# Design review: a minibinder for a cyanobacterial CaMKII association-domain protein

The target was a calcium/calmodulin-dependent protein kinase II association-domain-containing protein from Cyanophyceae.

Target sequence: MPSADAVEALGTAWGKALASRDPHKIHALYDKEAVLLATFTNELDTPTEIHNYFVGLTKREGLQVQFDEQNIRILDNDTATNSGLYTFSFIENGKRVFVPARYTFVYAKRGNDWLIVEHHSSVRPEKTDAKSVQK

Starting binder: QDVVYVEEWEDDNGEKYLRIRRTAQNYVNWVRRILREEGIENARVRGRQRGDRLTIYVEHDGEEDVYVFYLSRPFRRRGSRRRRFYARQQ

Structure prediction before any mutation:
């Protein structure tokens, strides 16, 4: 059984790979059969599609991610999940922006490696301020 | 330096759970690290929290940037005595 700390480290490694802005380092964390449901594009289920998505994403200046909330589950010896909230940050039009999102990572053990086999990311719904109340 | 809140437990099926939440101070520290990495060392950074809404003000060279974050709320799931809640250094 993997430890929950080991699964947390997979998320940390993914965040570090993003901050390196090297799409090859990011893509190396994904299984060859992975499916990525990214926020602003179609389902990505080929290695070329996933790689090209990260080529585009890593062009963003100052790209970083912070995991705001993680919910890690150890399902068995070869399967774990991490779902929660993270926030992307980067410079857009000369200004630093923050984009909160919701995620799910599904990890599977492949030999001695744990790889992302499914990844869903969607923009977190915007909360209204005090003048706009939704109930 | 960064402290996070951690909840951990194991259910009756032996599945292990770990929940990790960032604090308001983590966001302030993150903004400060971003500015430091950008070479901005004379910015004034302060946070103001009301409920789950955190507003961070960054003043630099006569400009002020304002960032709004919504903190994740504590998950108050009641579990067995095996549920542990603690603060952890990152």
């Amino acid at each position: 059984m993997p430890s929950a700390d080991a699964v947390e480290a997979l998320g940390t490694a993914w965040g570090k790979a993003l901050a390196s802005r090297d799409p090859h380092k990011i893509h190396a964390l994904y299984d060859k059969e992975a499916v990525l449901l990214a926020t602003f594009t179609n389902e990505l289920d080929t290695p070329t599609e996933i790689h090209n998505y990260f080529v585009g994403l890593t062009k963003r200046e100052g790209l970083q991610v912070q995991f705001d909330e993680q919910n890690i589950r150890i399902l068995d010896n070869d399967t774990a999940t991490n779902s929660g909230l993270y926030t992307f940050s980067f410079i857009e039009n000369g200004k630093r922006v923050f984009v909160p999102a919701r995620y799910t990572f599904v990890y599977a053990k492949r030999g001695n490696d744990w790889l992302i086999v499914e990844h869903h990311s969607s923009v977190r719904p915007e909360k209204t301020d005090a003048k706009s109340v939704q109930k | 330096q960064d402290v996070v809140y951690v909840e951990e437990w194991e259910d009756d099926n032996g599945e292990k759970y770990l929940r990790i939440r960032r604090t308001a101070q983590n966001y302030v520290n993150w903004v400060r690290r971003i500015l430091r990495e950008e070479g901005i060392e004379n910015a004034r950074v302060r946070g103001r929290q009301r409920g789950d809404r955190l507003t961070i003000y960054v003043e630099h060279d006569g400009e002020e940037d304002v960032y709004v974050f919504y903190l994740s709320r504590p998950f108050r799931r009641r579990g067995s005595r095996r549920r542990r809640f603690y603060a952890r250094q990152q």

All structures and binding outcomes here were computed, and none was measured.

## Round 1: p.Arg19Lys, p.Glu38Gln, p.Phe69Ile

The starting binder served as the template, the best design so far. Its Arg19 (strand 2) engaged target Glu69 and Asn71, Glu38 (helix 1) paired with target Arg96, and Phe69 (strand 5) touched target Phe98. Predicted binding was weaker. Lys19 kept the polar links, but Gln38 lost the salt bridge and Ile69 shifted to target Pro100; either loss may have mattered.

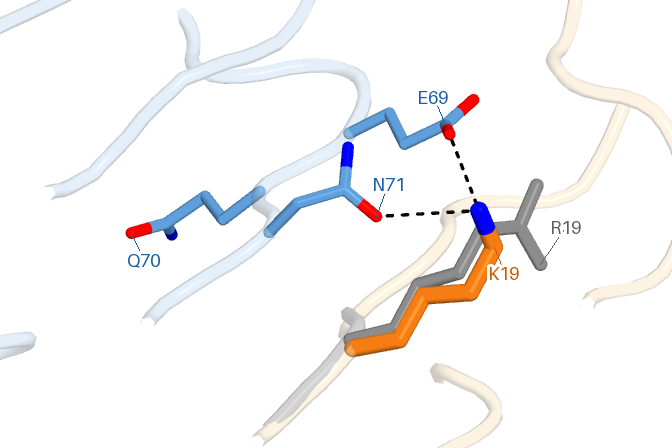
p.Arg19Lys near target Glu69, Gln70 and Asn71, with the old side chain gray, the new orange and target residues blue. Only one of the repeated predictions is pictured each time, with dashes for its possible hydrogen bonds; the text goes by what most predictions agree on, which may be fewer bonds.

## Round 2: p.Tyr27Glu, p.Trp30Gln, p.Arg88Tyr

In helix 1, Tyr27 hydrogen-bonded to target Asp68, and Trp30 covered a patch including target Gln66, Thr87 and Phe98. Arg88 (strand 6) paired with target Glu8. The calculation strongly disfavored the variant. No reliable pose emerged, though stripping two aromatic rings from the helix was a plausible cause.

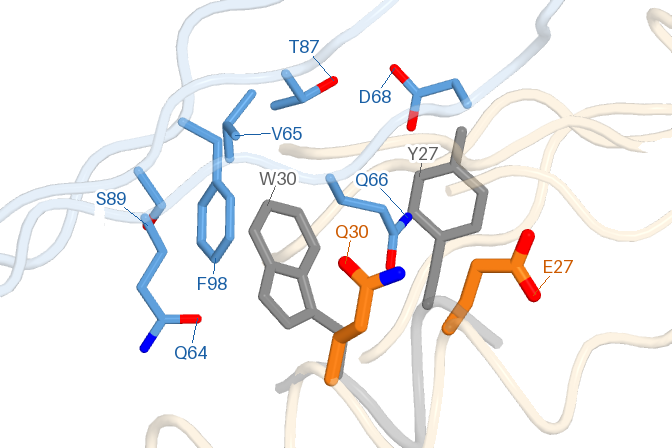
p.Trp30Gln and p.Tyr27Glu overlaid on the template pose, near target Gln66, Asp68 and Phe98.

## Round 3: p.Leu18Lys, p.Tyr27Leu, p.Tyr70Leu

Leu18 (strand 2) lay against target Ala4 and Ile72, Tyr27 bonded to target Asp68, and Tyr70 (strand 5) met target Arg124 and Lys127. Predicted affinity fell. Lys18 gained salt bridges to target Asp5 and Glu8 but stopped packing against Ile72, and both new leucines lost hydrogen bonds. The losses apparently outweighed the charge pairing.

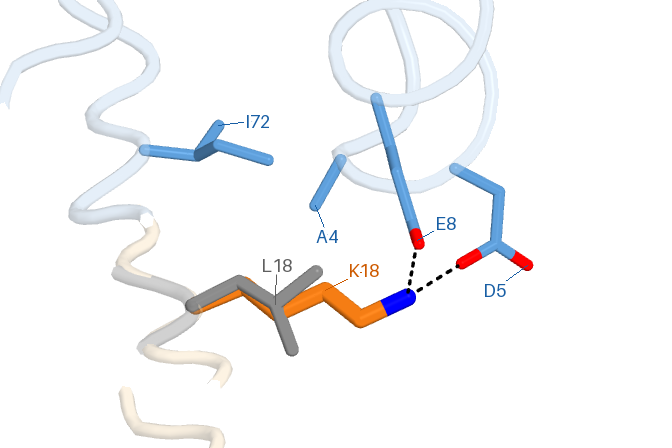
p.Leu18Lys near target Ala4, Asp5, Glu8 and Ile72.

## Round 4: p.Glu15Pro, p.Glu38Lys

Glu15 (strand 2) and Glu38 formed salt bridges with target Arg73 and Arg96, respectively. This pair was far inferior by the score. Both bridges vanished, suggesting that these arginines needed acidic partners, although proline may also have distorted the strand.

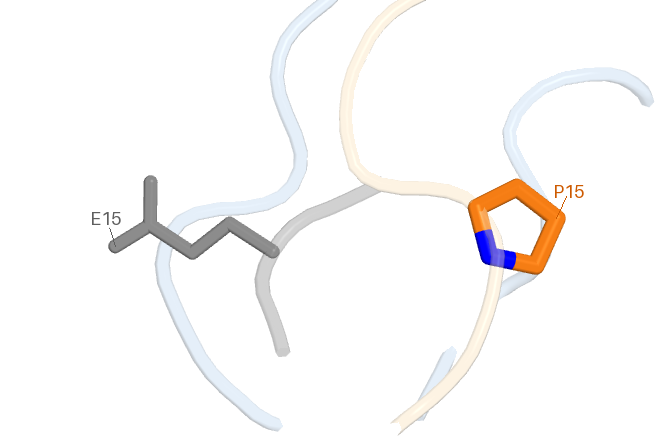
p.Glu15Pro, with the template overlaid on the new pose and no target residue near enough to draw.

## Round 5: p.Arg19Phe, p.Glu38Thr, p.Arg88Tyr

The replaced residues had paired with target Glu69, Arg96 and Glu8, respectively. Predicted binding was much weaker. Phe19 merely rested against target Glu69 and Asn71, Thr38 hydrogen-bonded to target Arg96, and Tyr88 made no lasting contact. Neutral side chains seemed poor substitutes for these charge pairs.

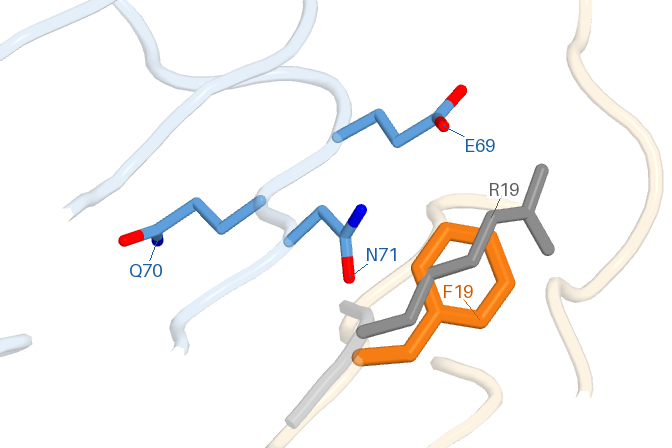
p.Arg19Phe near target Glu69, Gln70 and Asn71.

## Round 6: p.Arg22Ala, p.Phe69Tyr, p.Gln90Thr

Arg22, in the loop after strand 2, touched target Asp68 and hydrogen-bonded to the backbone of target Phe67. Phe69 met target Phe98, and terminal Gln90 grazed target Glu8. Predicted affinity fell sharply. Ala22 lost the Phe67 bond, Tyr69 added target Thr87, and Thr90 disengaged. These modest changes did not explain so large a drop.

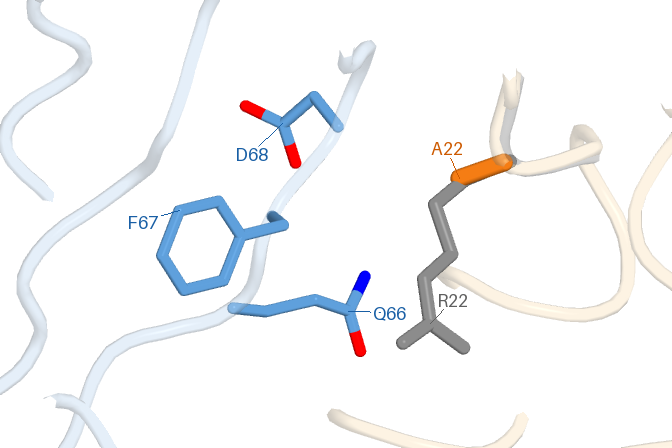
p.Arg22Ala near target Gln66, Phe67 and Asp68.

## Round 7: p.Tyr17Val, p.Tyr67Glu

Tyr17 (strand 2) hydrogen-bonded to target Arg73, while Tyr67 (strand 5) leaned on target Phe98. The calculation disfavored the pair. Both replacements still touched their partners, but Val17 lacked the hydrogen bond, and Glu67 put a charge beside an aromatic ring, probably a poor match.

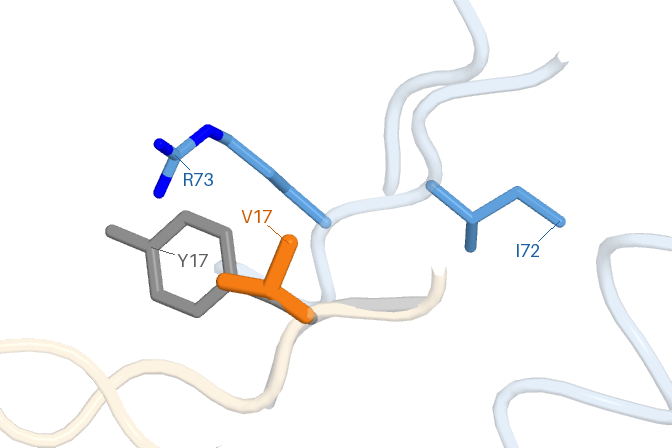
p.Tyr17Val near target Ile72 and Arg73.

## Round 8: p.Glu38Ala, p.Glu63Leu, p.Tyr67Ala

Glu38 paired with target Arg96, Glu63 (strand 5) had no stable partner, and Tyr67 touched target Phe98. The variant was inferior by the score. Ala38 and Leu63 made no lasting contacts, while Ala67 still reached Phe98. The missing bridge and smaller packing surface were likely costs.

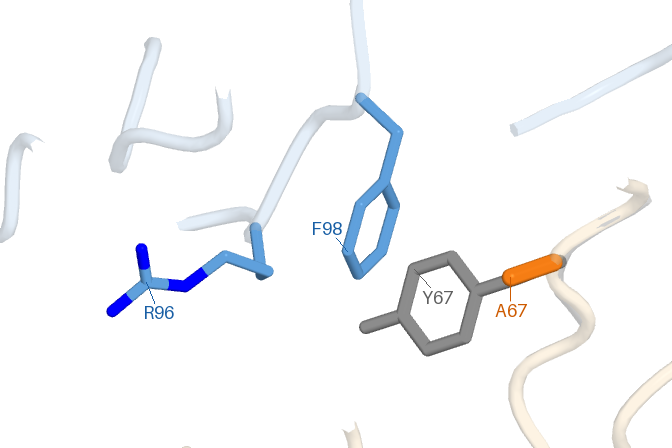
p.Tyr67Ala near target Arg96 and Phe98.

## Round 9: p.Glu15Tyr, p.Tyr27Arg, p.Arg88Trp

Glu15 and Arg88 paired with target Arg73 and Glu8, and Tyr27 bonded to target Asp68. Predicted binding weakened greatly. Tyr15 moved to target Leu75, Trp88 disengaged, and Arg27 touched Asp68 without forming a salt bridge. Added bulk apparently could not replace the polar links.

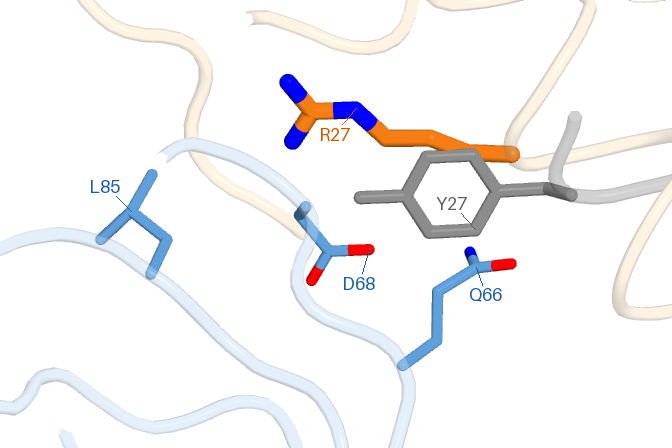
p.Tyr27Arg near target Gln66, Asp68 and Leu85.

## Round 10: p.Phe69Met, p.Arg73Gln

Binder Phe69 contacted target Phe98, whereas binder Arg73, in a loop, had no regular partner. Predicted affinity dropped. Met69 retained the contact and Gln73 stayed free, but binder Arg19 lost its bridge to target Glu69. A flexible chain may have suited Phe98 less than a ring.

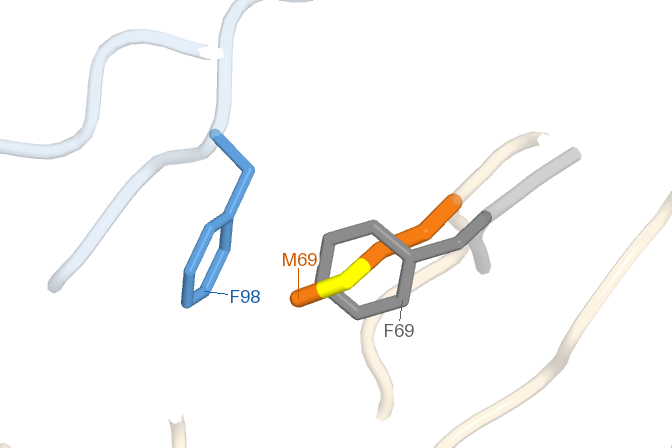
p.Phe69Met near target Phe98.

## Round 11: p.Arg19Lys, p.Tyr27Phe

Arg19 engaged target Glu69 and Asn71, and Tyr27 hydrogen-bonded to target Asp68. The result was far inferior by the score. Lys19 preserved its contacts, but Phe27 lost the hydrogen bond, and binder Trp30 and Glu37 lost theirs to target Gln64. The hydroxyl may have helped seat the helix, although it was not removed in isolation.

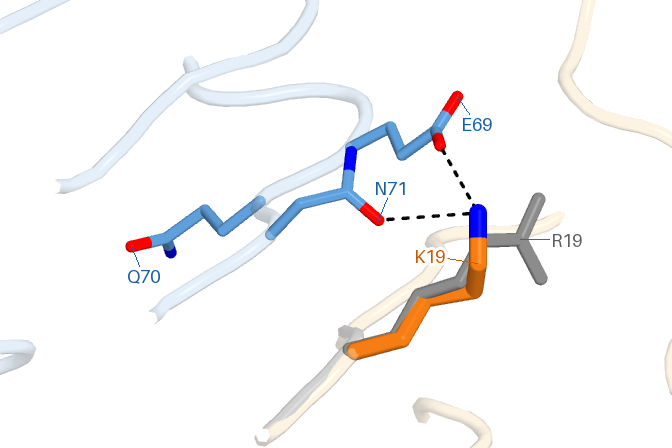
p.Arg19Lys near target Glu69, Gln70 and Asn71.

## Round 12: p.Arg19Gly, p.Ile20Leu, p.Asp65Asn

Arg19 met target Glu69 and Asn71, Ile20 (strand 2) touched target Glu8 and Gln70, and Asp65 (strand 5) brushed target Lys95. These edits were heavily disfavored by the calculation. The binder could not be placed reliably. Flexible glycine and the loss of a β-branched residue may have loosened the strand that paired with the target's backbone.

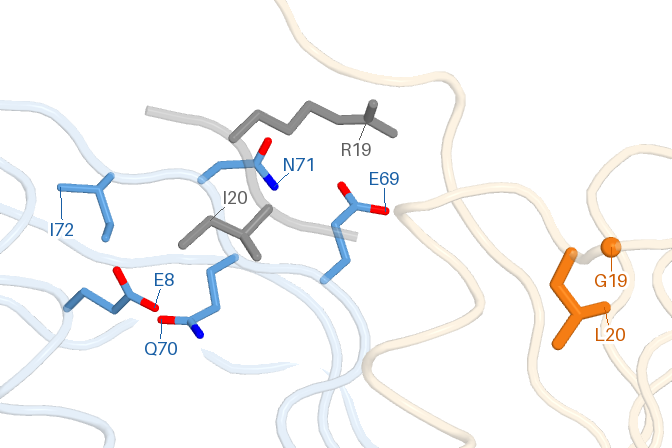
p.Ile20Leu and p.Arg19Gly overlaid on the template pose, near target Glu8 and Glu69 through Ile72.

## Round 13: p.Tyr17Phe, p.Phe69Lys

Tyr17 bonded to target Arg73, and Phe69 rested on target Phe98. Predicted affinity fell steeply. Phe17 lost the hydrogen bond. Lys69 left Phe98 for target Asp68 and Thr87, gaining a salt bridge but approaching target Arg124, where repulsion may have added to the cost.

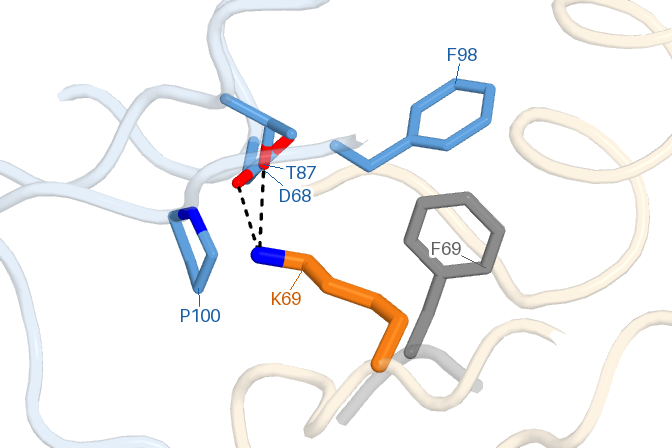
p.Phe69Lys near target Asp68, Thr87, Phe98 and Pro100.

## Round 14: p.Arg22Leu, p.Tyr70Arg

Arg22 met target Phe67 and Asp68, while Tyr70 met target Arg124 and Lys127. Predicted binding was stronger, and this variant became the template. Leu22 kept the backbone bond to Asp68 and added packing against target Gln66. Arg70 lay along Arg124 and Lys127 and hydrogen-bonded to the backbone of target Pro125. Better packing at either site may have offset the nearby like charges.

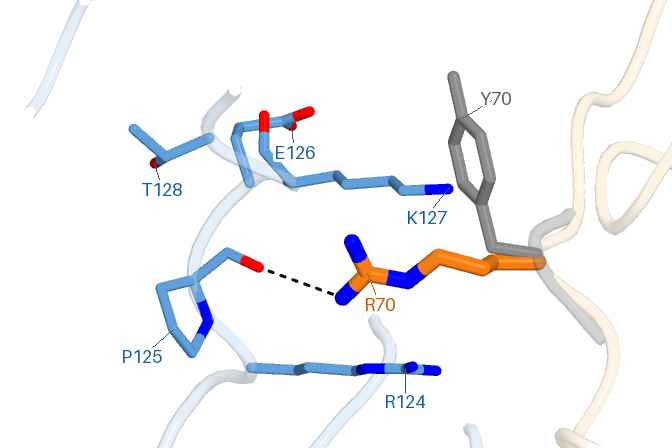
p.Tyr70Arg near target Arg124 through Thr128.

## Round 15: p.Ile20His, p.Phe69Asn

Ile20 sat against target Glu8 and Gln70, and Phe69 against target Phe98. Against the new template, predicted binding was far weaker. His20 hydrogen-bonded to Glu8 and Gln70, while Asn69 left Phe98 to bond with target Asp68, Thr87 and Arg124. Polar groups probably repaid too little for the hydrophobic packing they displaced.

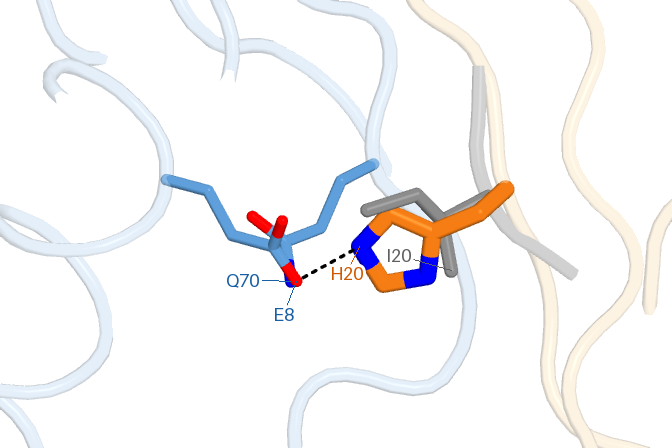
p.Ile20His near target Glu8 and Gln70.

## Round 16: p.Gly14Gln, p.Leu18Phe, p.Glu38Asp

Gly14 (strand 2) skimmed target Met1, Leu18 touched target Ala4 and Ile72, and Glu38 paired with target Arg96. The calculation disfavored this combination. Gln14 found no partner and Asp38 kept the bridge. Phe18, like Lys18 earlier, lost the packing against Ile72, and binder Arg21 lost contacts with target Glu69 and Asn71. Either could have contributed.

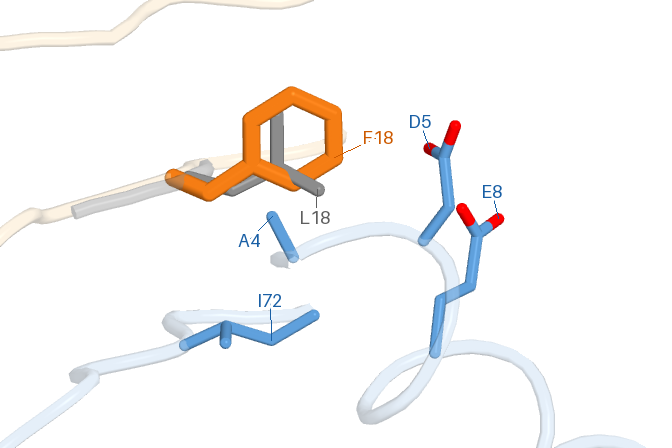
p.Leu18Phe near target Ala4, Asp5, Glu8 and Ile72.

## Round 17: p.Tyr17Ala, p.Ile20Val, p.Trp30Asp

Tyr17 met target Arg73, Ile20 met target Glu8 and Gln70, and Trp30 spanned the patch by target Phe98. Predicted affinity plunged. As with the earlier Trp30 replacement, no dependable pose emerged, hinting that the large ring anchored the helix, though all three side chains had shrunk.

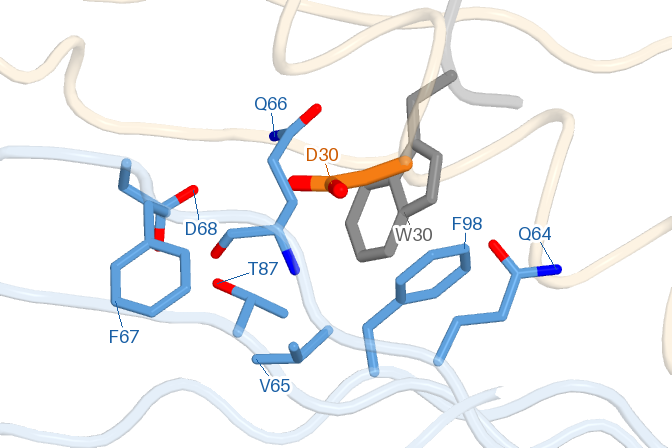
p.Trp30Asp overlaid on the template pose, near target Gln64 through Asp68, Thr87 and Phe98.

## Round 18: p.Leu18Arg, p.Val31Ile, p.Ser72Pro

Leu18 touched target Ala4 and Ile72, Val31 (helix 1) only just reached target Phe98, and Ser72, in a loop, hydrogen-bonded to target Glu69. The variant was superior by the score and became the template. Arg18 bridged to target Asp5 and Glu8 while, unlike Lys18, retaining the packing against Ile72. Ile31 settled onto Phe98, and Pro72 onto target Asp68 and Glu69. Any of the three may have helped.

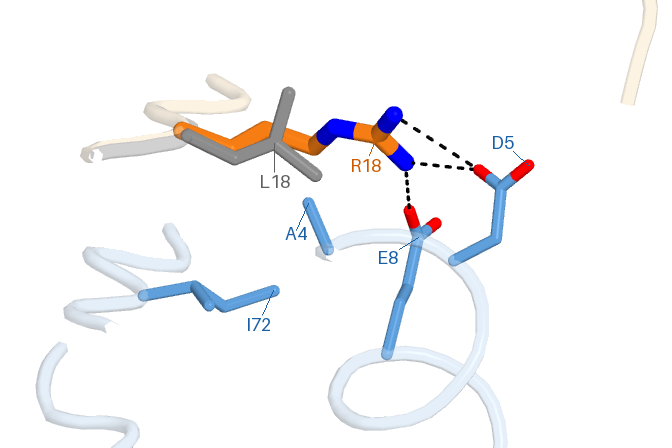
p.Leu18Arg near target Ala4, Asp5, Glu8 and Ile72.

## The final design

The best design carried p.Leu18Arg, p.Arg22Leu, p.Val31Ile, p.Tyr70Arg and p.Ser72Pro. Its predicted binding was far stronger than the starting binder's, with a confidently modelled interface.

Final binder: QDVVYVEEWEDDNGEKYRRIRLTAQNYVNWIRRILREEGIENARVRGRQRGDRLTIYVEHDGEEDVYVFRLPRPFRRRGSRRRRFYARQQ

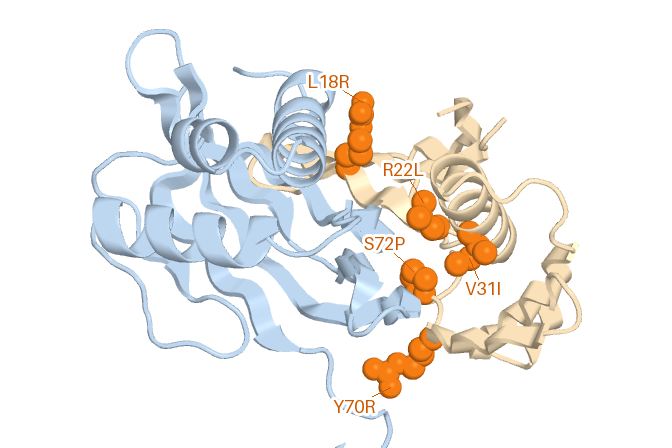
The final complex, with the target pale blue, the binder pale orange and changed side chains as orange spheres.

## What the predictions favored

Edits always came in groups, so individual preferences remained inferences.

The predictions favored backbone pairing from binder positions 16, 18, 20 and 22 to target Ile74, Ile72, Gln70 and Asp68. Along that stretch, they favored hydrophobic Ile20 and Leu22, and an arginine at 18 that combined packing with charge pairing to target Asp5 and Glu8.

Around target Phe98, they favored aromatic or branched hydrophobic side chains: binder Trp30, Ile31, Ile34, Tyr67 and Phe69. Binder Arg70 and Pro72 added packing nearby.

Elsewhere, they favored acidic Glu15 and Glu38 opposite target Arg73 and Arg96, basic Arg88 opposite target Glu8, and Arg19 beside target Asn71. The hydroxyls of binder Tyr17 and Tyr27 suited target Arg73 and Asp68.

They disfavored variants that removed those hydroxyls or charge pairs, replaced Trp30 or Phe69, put proline or glycine into strand 2, or traded hydrophobic packing for polar contacts.